Side-chain changes in a nanobody designed against LptA

Target, lipopolysaccharide export system protein LptA of Halomonas anticariensis: MTRLFRSPSKPRFPSGLLMAGMLATLAALPVQALESDANAPIEVTADRLDLDEHAGTAIYTGDVDIQQGSMQLTGERVEILRNDAGEVTRITATGDRAYIEQRPAPDEPIVRGWGRKIIYHAAERRVELINQAELHQAHDTFDGGYVQYYLDSRTVQARSDVEGQERQRVRMTLNPEQE

Starting nanobody (VHH): QVQLVESGGGLVQAGGSLRLSCAASGRTSSIVLMGWFRQAQGKEREFVATIIVSDSITYYTNSVKGRFTISRDDATNTVYLQMNSLKPEDTAIYYCAAIVRRGGIRPRDEDDYDYWGQGTQVTVSS

In silico complex, binder last:
């Protein structure tokens, strides 16, 4: 009864009219800061490369720097996993510490993350920062043993528990003036 | 056995653009990386750019980042080097090269490349 009168919260797909919507999505450049990054070529710098085409993995070692659009990922070792269609599904960086940055939108500050392990999940557009994790988002900071960040929603979740690791308490610094 | 044939070299004014091509033939399914090196007169051959065949991930030397773009046409086994904003210091013989080994690859080390083209001259006048 009342459910039909809830405002149709913004559906991600304006069902029924999607044909033009999908094309507009491809042309919606400001929202596409992240989509533009995903479509940009991946550039790498590293000392060594090991490929396993059967496993779909490429392993880069030695002062690794990976760039895709506004995204930069650095580490001592980076593994890129692709599915059978050749699409990147996961990027894993390790180091002391590995580092990631990305600009969420053209007019927004760069988001920066650190961790001894960083995992980017392409389908979810989700970043995991693992062990000595630190995230800077504008004037806000998040520290802990584990921090994750969703690129599209800019949602941050942090916790102290990392199995097999020393406990690293969650610390957040929020600047009310910059919210 | 892989053969590599470069084309597209020539004379161009500074600030101009040029596109090099490298066509691969023979056992092309064994190729893991294809790339470009260059050798200026009186200098050692240096790495320019490479592309990984399986995933199209690219690798550039710092002096060409943002100006040069490497790409590959999988259907024709051809690699391109689009060179924009050319400078006189880009003047060199450009060599196409390929790697067929899968492990322990050092993309900047010319000794790791198994096959080489004959080179094409690029001259950038000021």
């Amino acid at each position: 009864m009342t459910r039909l009168f809830r405002s149709p919260s913004k559906p991600r797909f304006p069902s029924g009219l999607l044909m033009a919507g999908m094309l507009a999505t491809l042309a919606a450049l400001p929202v596409q800061a992240l989509e533009s990054d995903a479509n940009a070529p991946i550039e790498v710098t590293a000392d060594r490369l090991d490929l396993d085409e059967h496993a779909g993995t490429a392993i880069y070692t030695g002062d690794v720097d990976i760039q895709q659009g506004s995204m930069q990922l650095t580490g001592e070792r980076v593994e890129i996993l692709r599915n059978d269609a050749g699409e990147v599904t996961r990027i894993t960086a390790t180091g002391d510490r590995a580092y990631i940055e990305q600009r969420p939108a053209p007019d927004e500050p760069i988001v920066r993350g650190w961790g001894r392990k960083i995992i980017y999940h392409a389908a979810e557009r989700r970043v995991e920062l693992i062990n000595q994790a630190e995230l800077h988002q504008a004037h806000d900071t998040f520290d802990g043993g584990y921090v994750q960040y969703y690129l599209d929603s800019r949602t941050v979740q942090a916790r102290s528990d990392v199995e097999g690791q020393e406990r690293q308490r969650v610390r957040m610094t929020l600047n009310p003036e910059q919210e | 056995q892989v053969q590599l044939v470069e084309s597209g070299g020539g004379l161009v004014q500074a600030g101009g653009s040029l596109r090099l091509s490298c066509a691969a033939s023979g056992r092309t399914s064994s190729i893991v990386l294809m790339g470009w090196f260059r050798q200026a007169q009186g200098k050692e051959r240096e790495f320019v750019a490479t592309i990984i065949v399986s995933d199209s991930i690219t690798y550039y030397t710092n002096s060409v980042k943002g100006r040069f773009t490497i790409s590959r046409d999988d259907a024709t086994n051809t690699v391109y080097l689009q060179m924009n904003s050319l400078k006189p210091e880009d003047t060199a013989i450009y060599y196409c090269a390929a790697i067929v080994r899968r492990g322990g690859i050092r993309p900047r080390d010319e000794d790791d490349y198994d096959y080489w083209g004959q080179g094409t001259q690029v001259t950038v006048s000021s």

Residues are numbered sequentially along each chain, not by an antibody scheme. All structures and binding outcomes were computed, and none was measured.

The site lay mainly on the target's strands, between I42 and E53 and around Y60 and R82. In CDR2 of the binder, T58 made backbone hydrogen bonds with target I42 and V44, while I52, I57 and Y59 supplied packing. In CDR3, I105 and R102 paired with the backbone of target L49 and L51. Binder D55 and R102 formed salt bridges with target R82 and E53, respectively. Each variant was built on and compared with the baseline, the best design up to that point.

1. R102Q with I105P was predicted to bind more loosely than the baseline. No reliable pose emerged. Glutamine could not reproduce the salt bridge from binder R102 to target E53. Proline lacks an amide hydrogen and may have disrupted the backbone pairing of binder residue 105 with target L49. The two effects could not be separated.

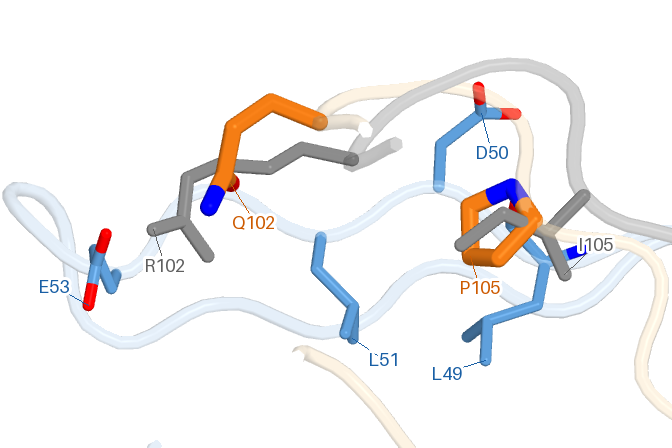
R102Q and I105P laid onto the earlier pose near target L49, D50, L51 and E53, with old side chains gray, new ones orange and target residues blue. Dashes in these pictures mark polar contacts in a single prediction; some don't hold up in repeat predictions, and the text doesn't count them.

2. For I52Y with G103A, the computed outcome was far worse than the baseline, with no dependable pose. Binder I52 had rested against target L49 and Y60, where a tyrosine ring may have been too bulky. Binder G103 had only grazed the target, but alanine could have restricted the shape of CDR3.

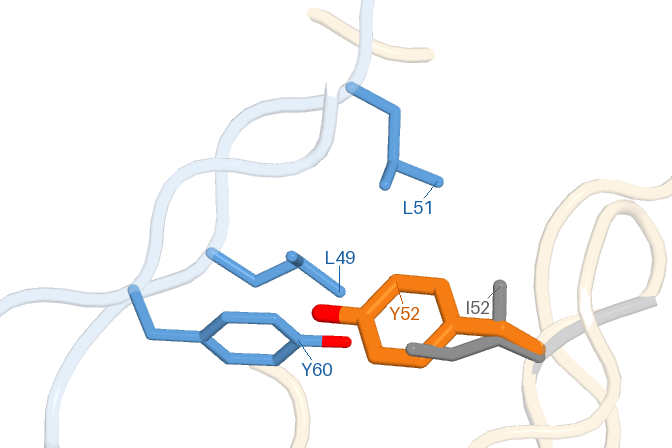
I52Y laid onto the earlier pose near target L49, L51 and Y60.

3. S54F with I57G made predicted binding far stronger. Binder S54 had made no stable contact, whereas F54 lay against target L51, G56, T57, A58 and R82, and hydrogen-bonded to R82 through its backbone. G57 gave up most of the packing on target I42 and V44. Binder D55 traded its salt bridge for a hydrogen bond to target Y60, and binder K65 lost its bond to target T45. Burial of the ring plausibly outweighed these losses, perhaps helped by glycine's flexibility. Both changes entered the baseline.

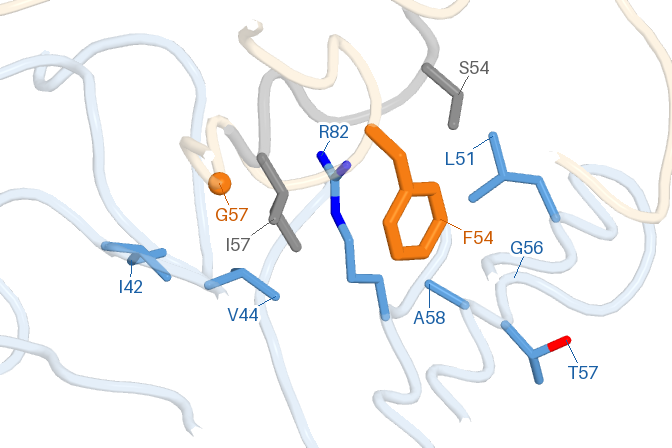
S54F and I57G with target I42, V44, L51, G56, T57, A58 and R82.

4. With G57V and I105D, the binder's affinity was expected to fall sharply. The complex could not be modelled reliably. Aspartate replaced a hydrophobic side chain on target L49 with a charge, close to acidic target D47 and D50, which was a likely penalty. Valine may also have constrained CDR2.

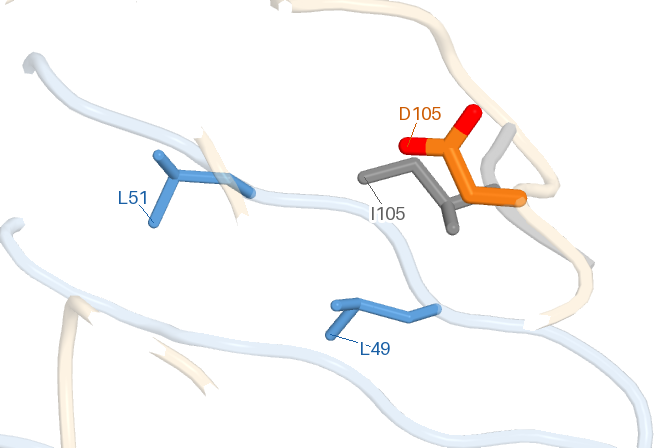
I105D with target L49 and L51.

5. V32Y with D55G was predicted to leave the binder far less potent at binding, and its placement was uncertain. Binder V32 had touched target L51, where tyrosine may have crowded the F54 ring. Glycine removed the side chain that had hydrogen-bonded to target Y60. Either change could have been responsible.

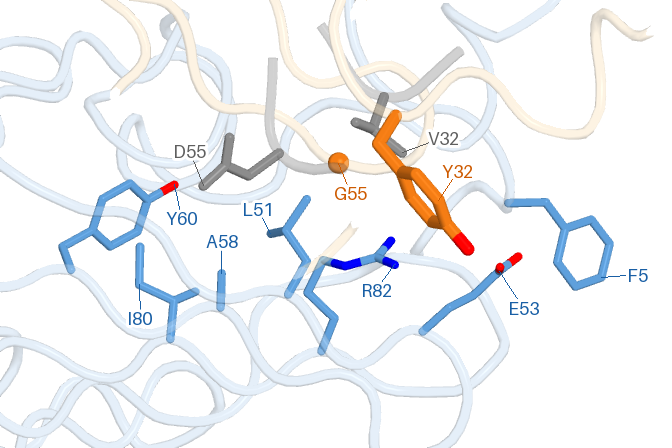
V32Y and D55G with target L51, E53, A58, Y60, I80 and R82.

6. M34I with G57I was probably a looser binder than the baseline, according to the prediction. Binder residue 34 made no lasting contact in either form. I57 packed against target I42, V44 and Y60, but binder F54 moved from target T57 and A58 toward E53, and binder V32 lost target L51. Extra packing at 57 thus seemed to come at the expense of the ring's position.

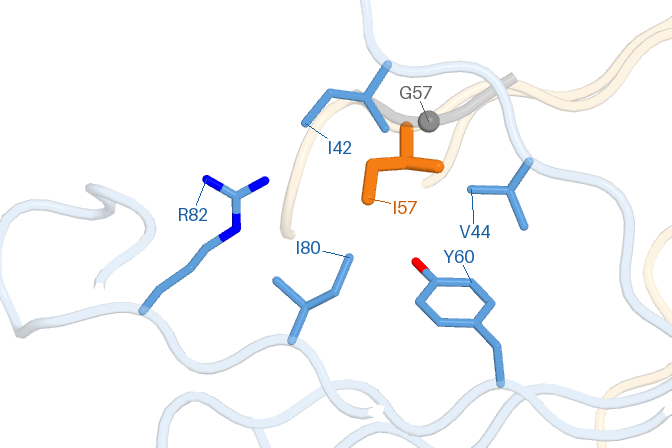
G57I with target I42, V44, Y60, I80 and R82.

7. F54M with D55Y came out worse than the baseline in predicted binding. Binder M54 touched only target E53. Y55 no longer hydrogen-bonded to target Y60 and instead covered target L51, A58 and R82, part of the former F54 footprint. The patch appeared to accommodate aromatic rings, but one presented from the neighbouring position did not make up the loss.

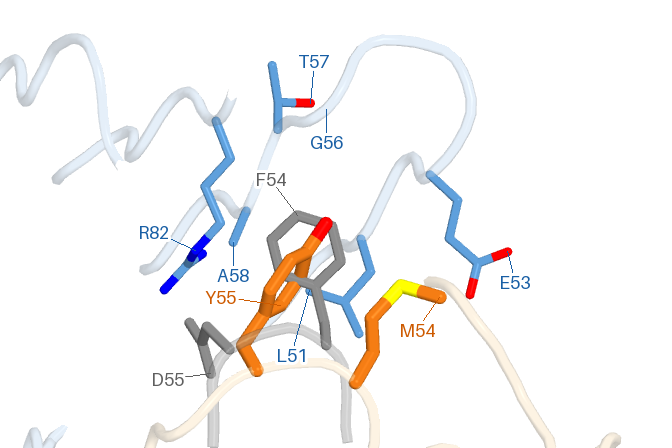
D55Y and F54M near target L51, E53, G56, T57, A58 and R82, with the old binder laid onto the new pose.

8. F54L with R108Y made modelled binding far weaker, and no trustworthy pose was found. Leucine kept binder position 54 hydrophobic but lacked the broad, flat face that had spanned target L51 to R82. Binder R108 had only brushed target D47, so loss of the ring was the likelier cause, though it was not isolated.

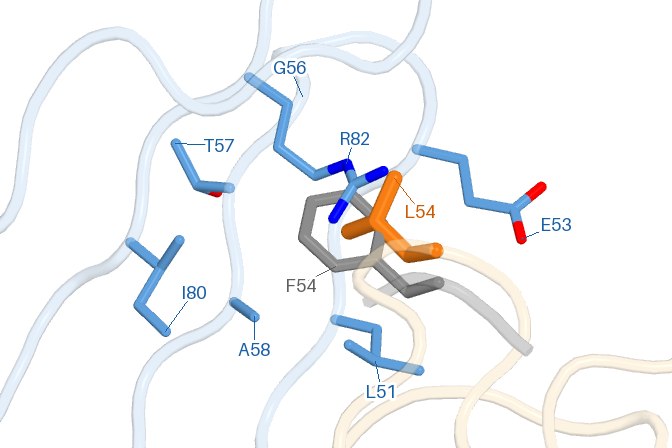
F54L with target L51, G56, T57, A58, I80 and R82.

9. In a binder carrying F54Q and R108M, predicted affinity dropped steeply. Binder Q54 hydrogen-bonded to the backbone of target G56 and T57 and kept its contacts with R82, but no longer packed on L51 or A58. Binder I52 picked up target L51, and M108 made no persistent contact. Polar bonds apparently could not replace the buried ring, although losing the charge at 108 may have contributed.

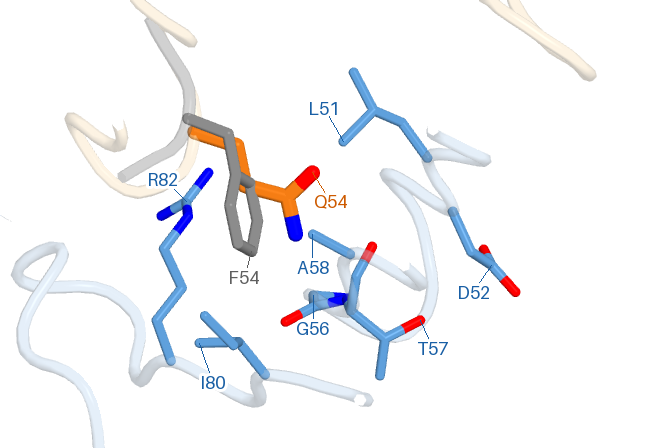
F54Q with target L51, G56, T57, A58, I80 and R82.

10. S56P with G103L was expected to render the binder less potent at binding than the baseline. Both positions gained packing, binder P56 on target I42 and binder L103 on target D50. However, binder F54 slid off target G56, T57 and A58 toward E53, much as in variant 6. Stiffer loops may have displaced it.

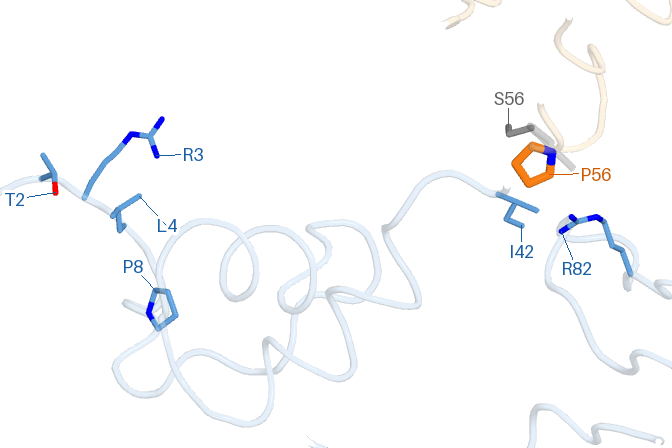
S56P with target I42, R82 and the N-terminal T2, R3, L4 and P8.

11. F54S with T58L was predicted to be looser than the baseline. Binder S54 made only glancing contact with target R82. L58 kept the backbone pairing with target I42 and V44 and added packing on E43, but lost threonine's additional hydrogen bond to the I42 backbone. Since G57 was retained, the glycine probably did not explain the gain in variant 3 by itself.

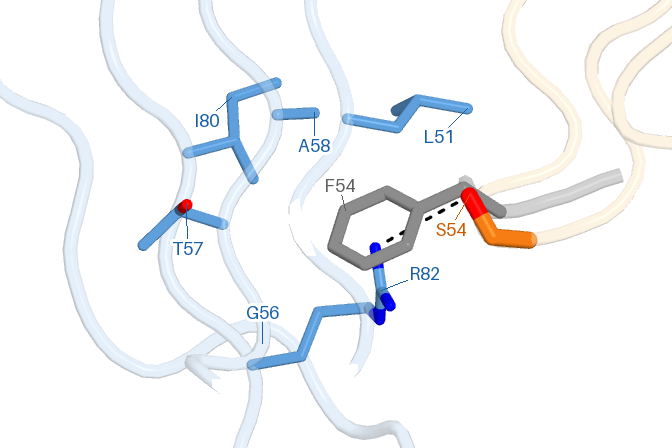
F54S with target L51, G56, T57, A58, I80 and R82.

12. For R106Q with P107V, predicted binding was far worse than the baseline. Both original residues had lain lightly against the target around D47 and R48. Binder Q106 still grazed D47, V107 had no stable contact, and binder D55 gained target I80. These small shifts did not explain so large a loss; proline may have helped to shape CDR3.

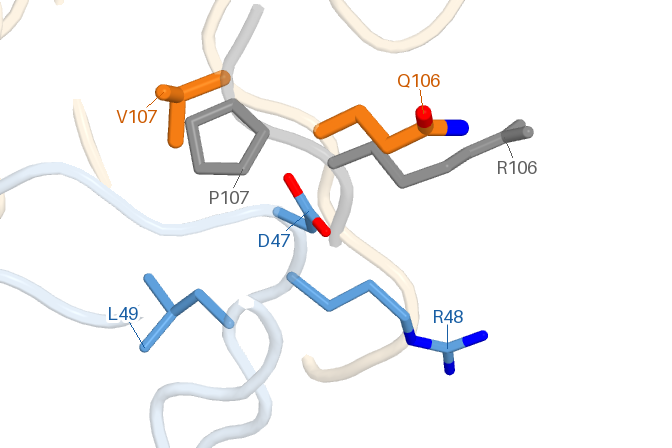
R106Q and P107V with target D47, R48 and L49.

13. V32K with R102S made predicted binding stronger. Binder K32 kept the packing on target L51 and added a salt bridge to E53, a pairing suited to lysine's hydrocarbon stem and charged tip. Binder R102 had no longer held the target in this baseline, whereas S102 packed on L51 and restored the backbone pairing with it. Binder R106 also settled against target R48. The gain could not be assigned to either change, and both were carried forward.

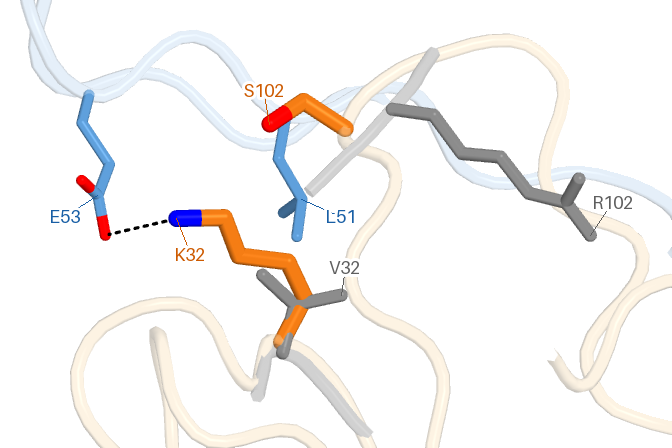
R102S and V32K with target L51 and E53.

14. With F54D and G103Q, affinity was expected to fall greatly, and no reliable pose was obtained. Binder F54 had by then also reached target I80. Aspartate put a small, charged group on this largely nonpolar patch, a cost that nearby target R82 apparently did not offset. Glutamine also removed a flexible glycine beside target L49 and D50.

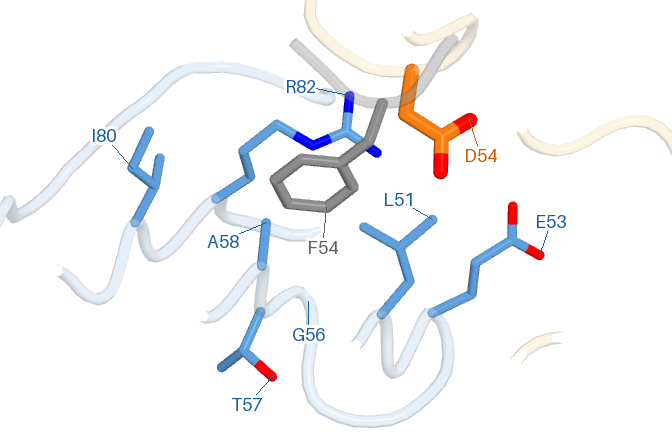
F54D laid onto the earlier pose near target L51, E53, G56, T57, A58, I80 and R82.

15. I52E with D55L was predicted to render the binder far more potent at binding. Binder E52 kept the packing on target L49 and Y60 and took over the hydrogen bond to Y60 from D55. L55 packed on target I42 and I80, while binder Y59 lost its packing on target T45, A46 and Y60. The pair seemed to exchange roles, preserving a polar partner for the tyrosine while covering more hydrophobic surface. Both changes were kept.

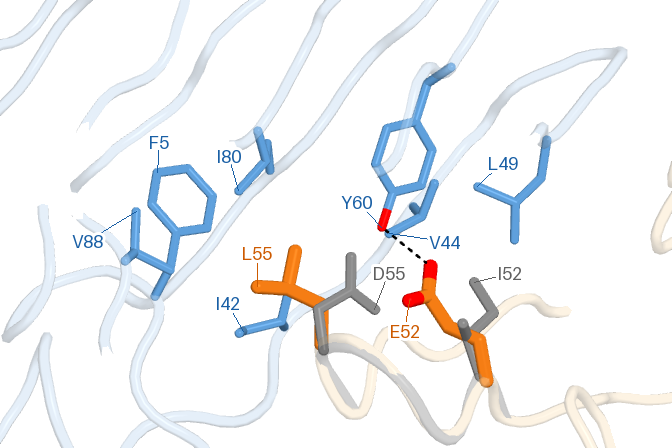
D55L and I52E near target I42, V44, L49, Y60, I80 and V88, with the old binder laid onto the new pose.

Variant 15 was the best design overall, carrying V32K, I52E, S54F, D55L, I57G and R102S. Its interface was modelled with confidence, and its predicted binding was far better than that of the starting nanobody.

Final sequence: QVQLVESGGGLVQAGGSLRLSCAASGRTSSIKLMGWFRQAQGKEREFVATIEVFLSGTYYTNSVKGRFTISRDDATNTVYLQMNSLKPEDTAIYYCAAIVRSGGIRPRDEDDYDYWGQGTQVTVSS

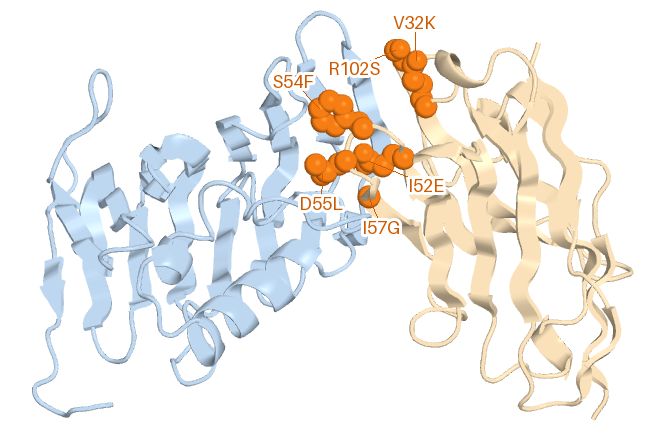
The final complex, with the target pale blue, the binder pale orange and side chains that differ from the start as orange spheres.

The predictions favored a binder that paired its backbone with the target in two places: T58 with target I42 and V44, and S102 and I105 with target L51 and L49. They favored phenylalanine at binder position 54, on the patch formed by target L51, G56, T57, A58, I80 and R82, together with glycine at 57. Hydrophobic side chains suited position 55, against target I42 and I80, and position 105, against target L49. Glutamate at 52 offered a hydrogen bond to target Y60, and lysine at 32 a counter-charge to target E53.

They disfavored replacing F54 or adding contacts that pulled it off its patch. Variants with tyrosine at binder 32 or 52, proline or aspartate at 105, or replacements for G103, R106 and P107, or R108 also fared worse. Because every variant carried two changes, these preferences for single positions remained inferences.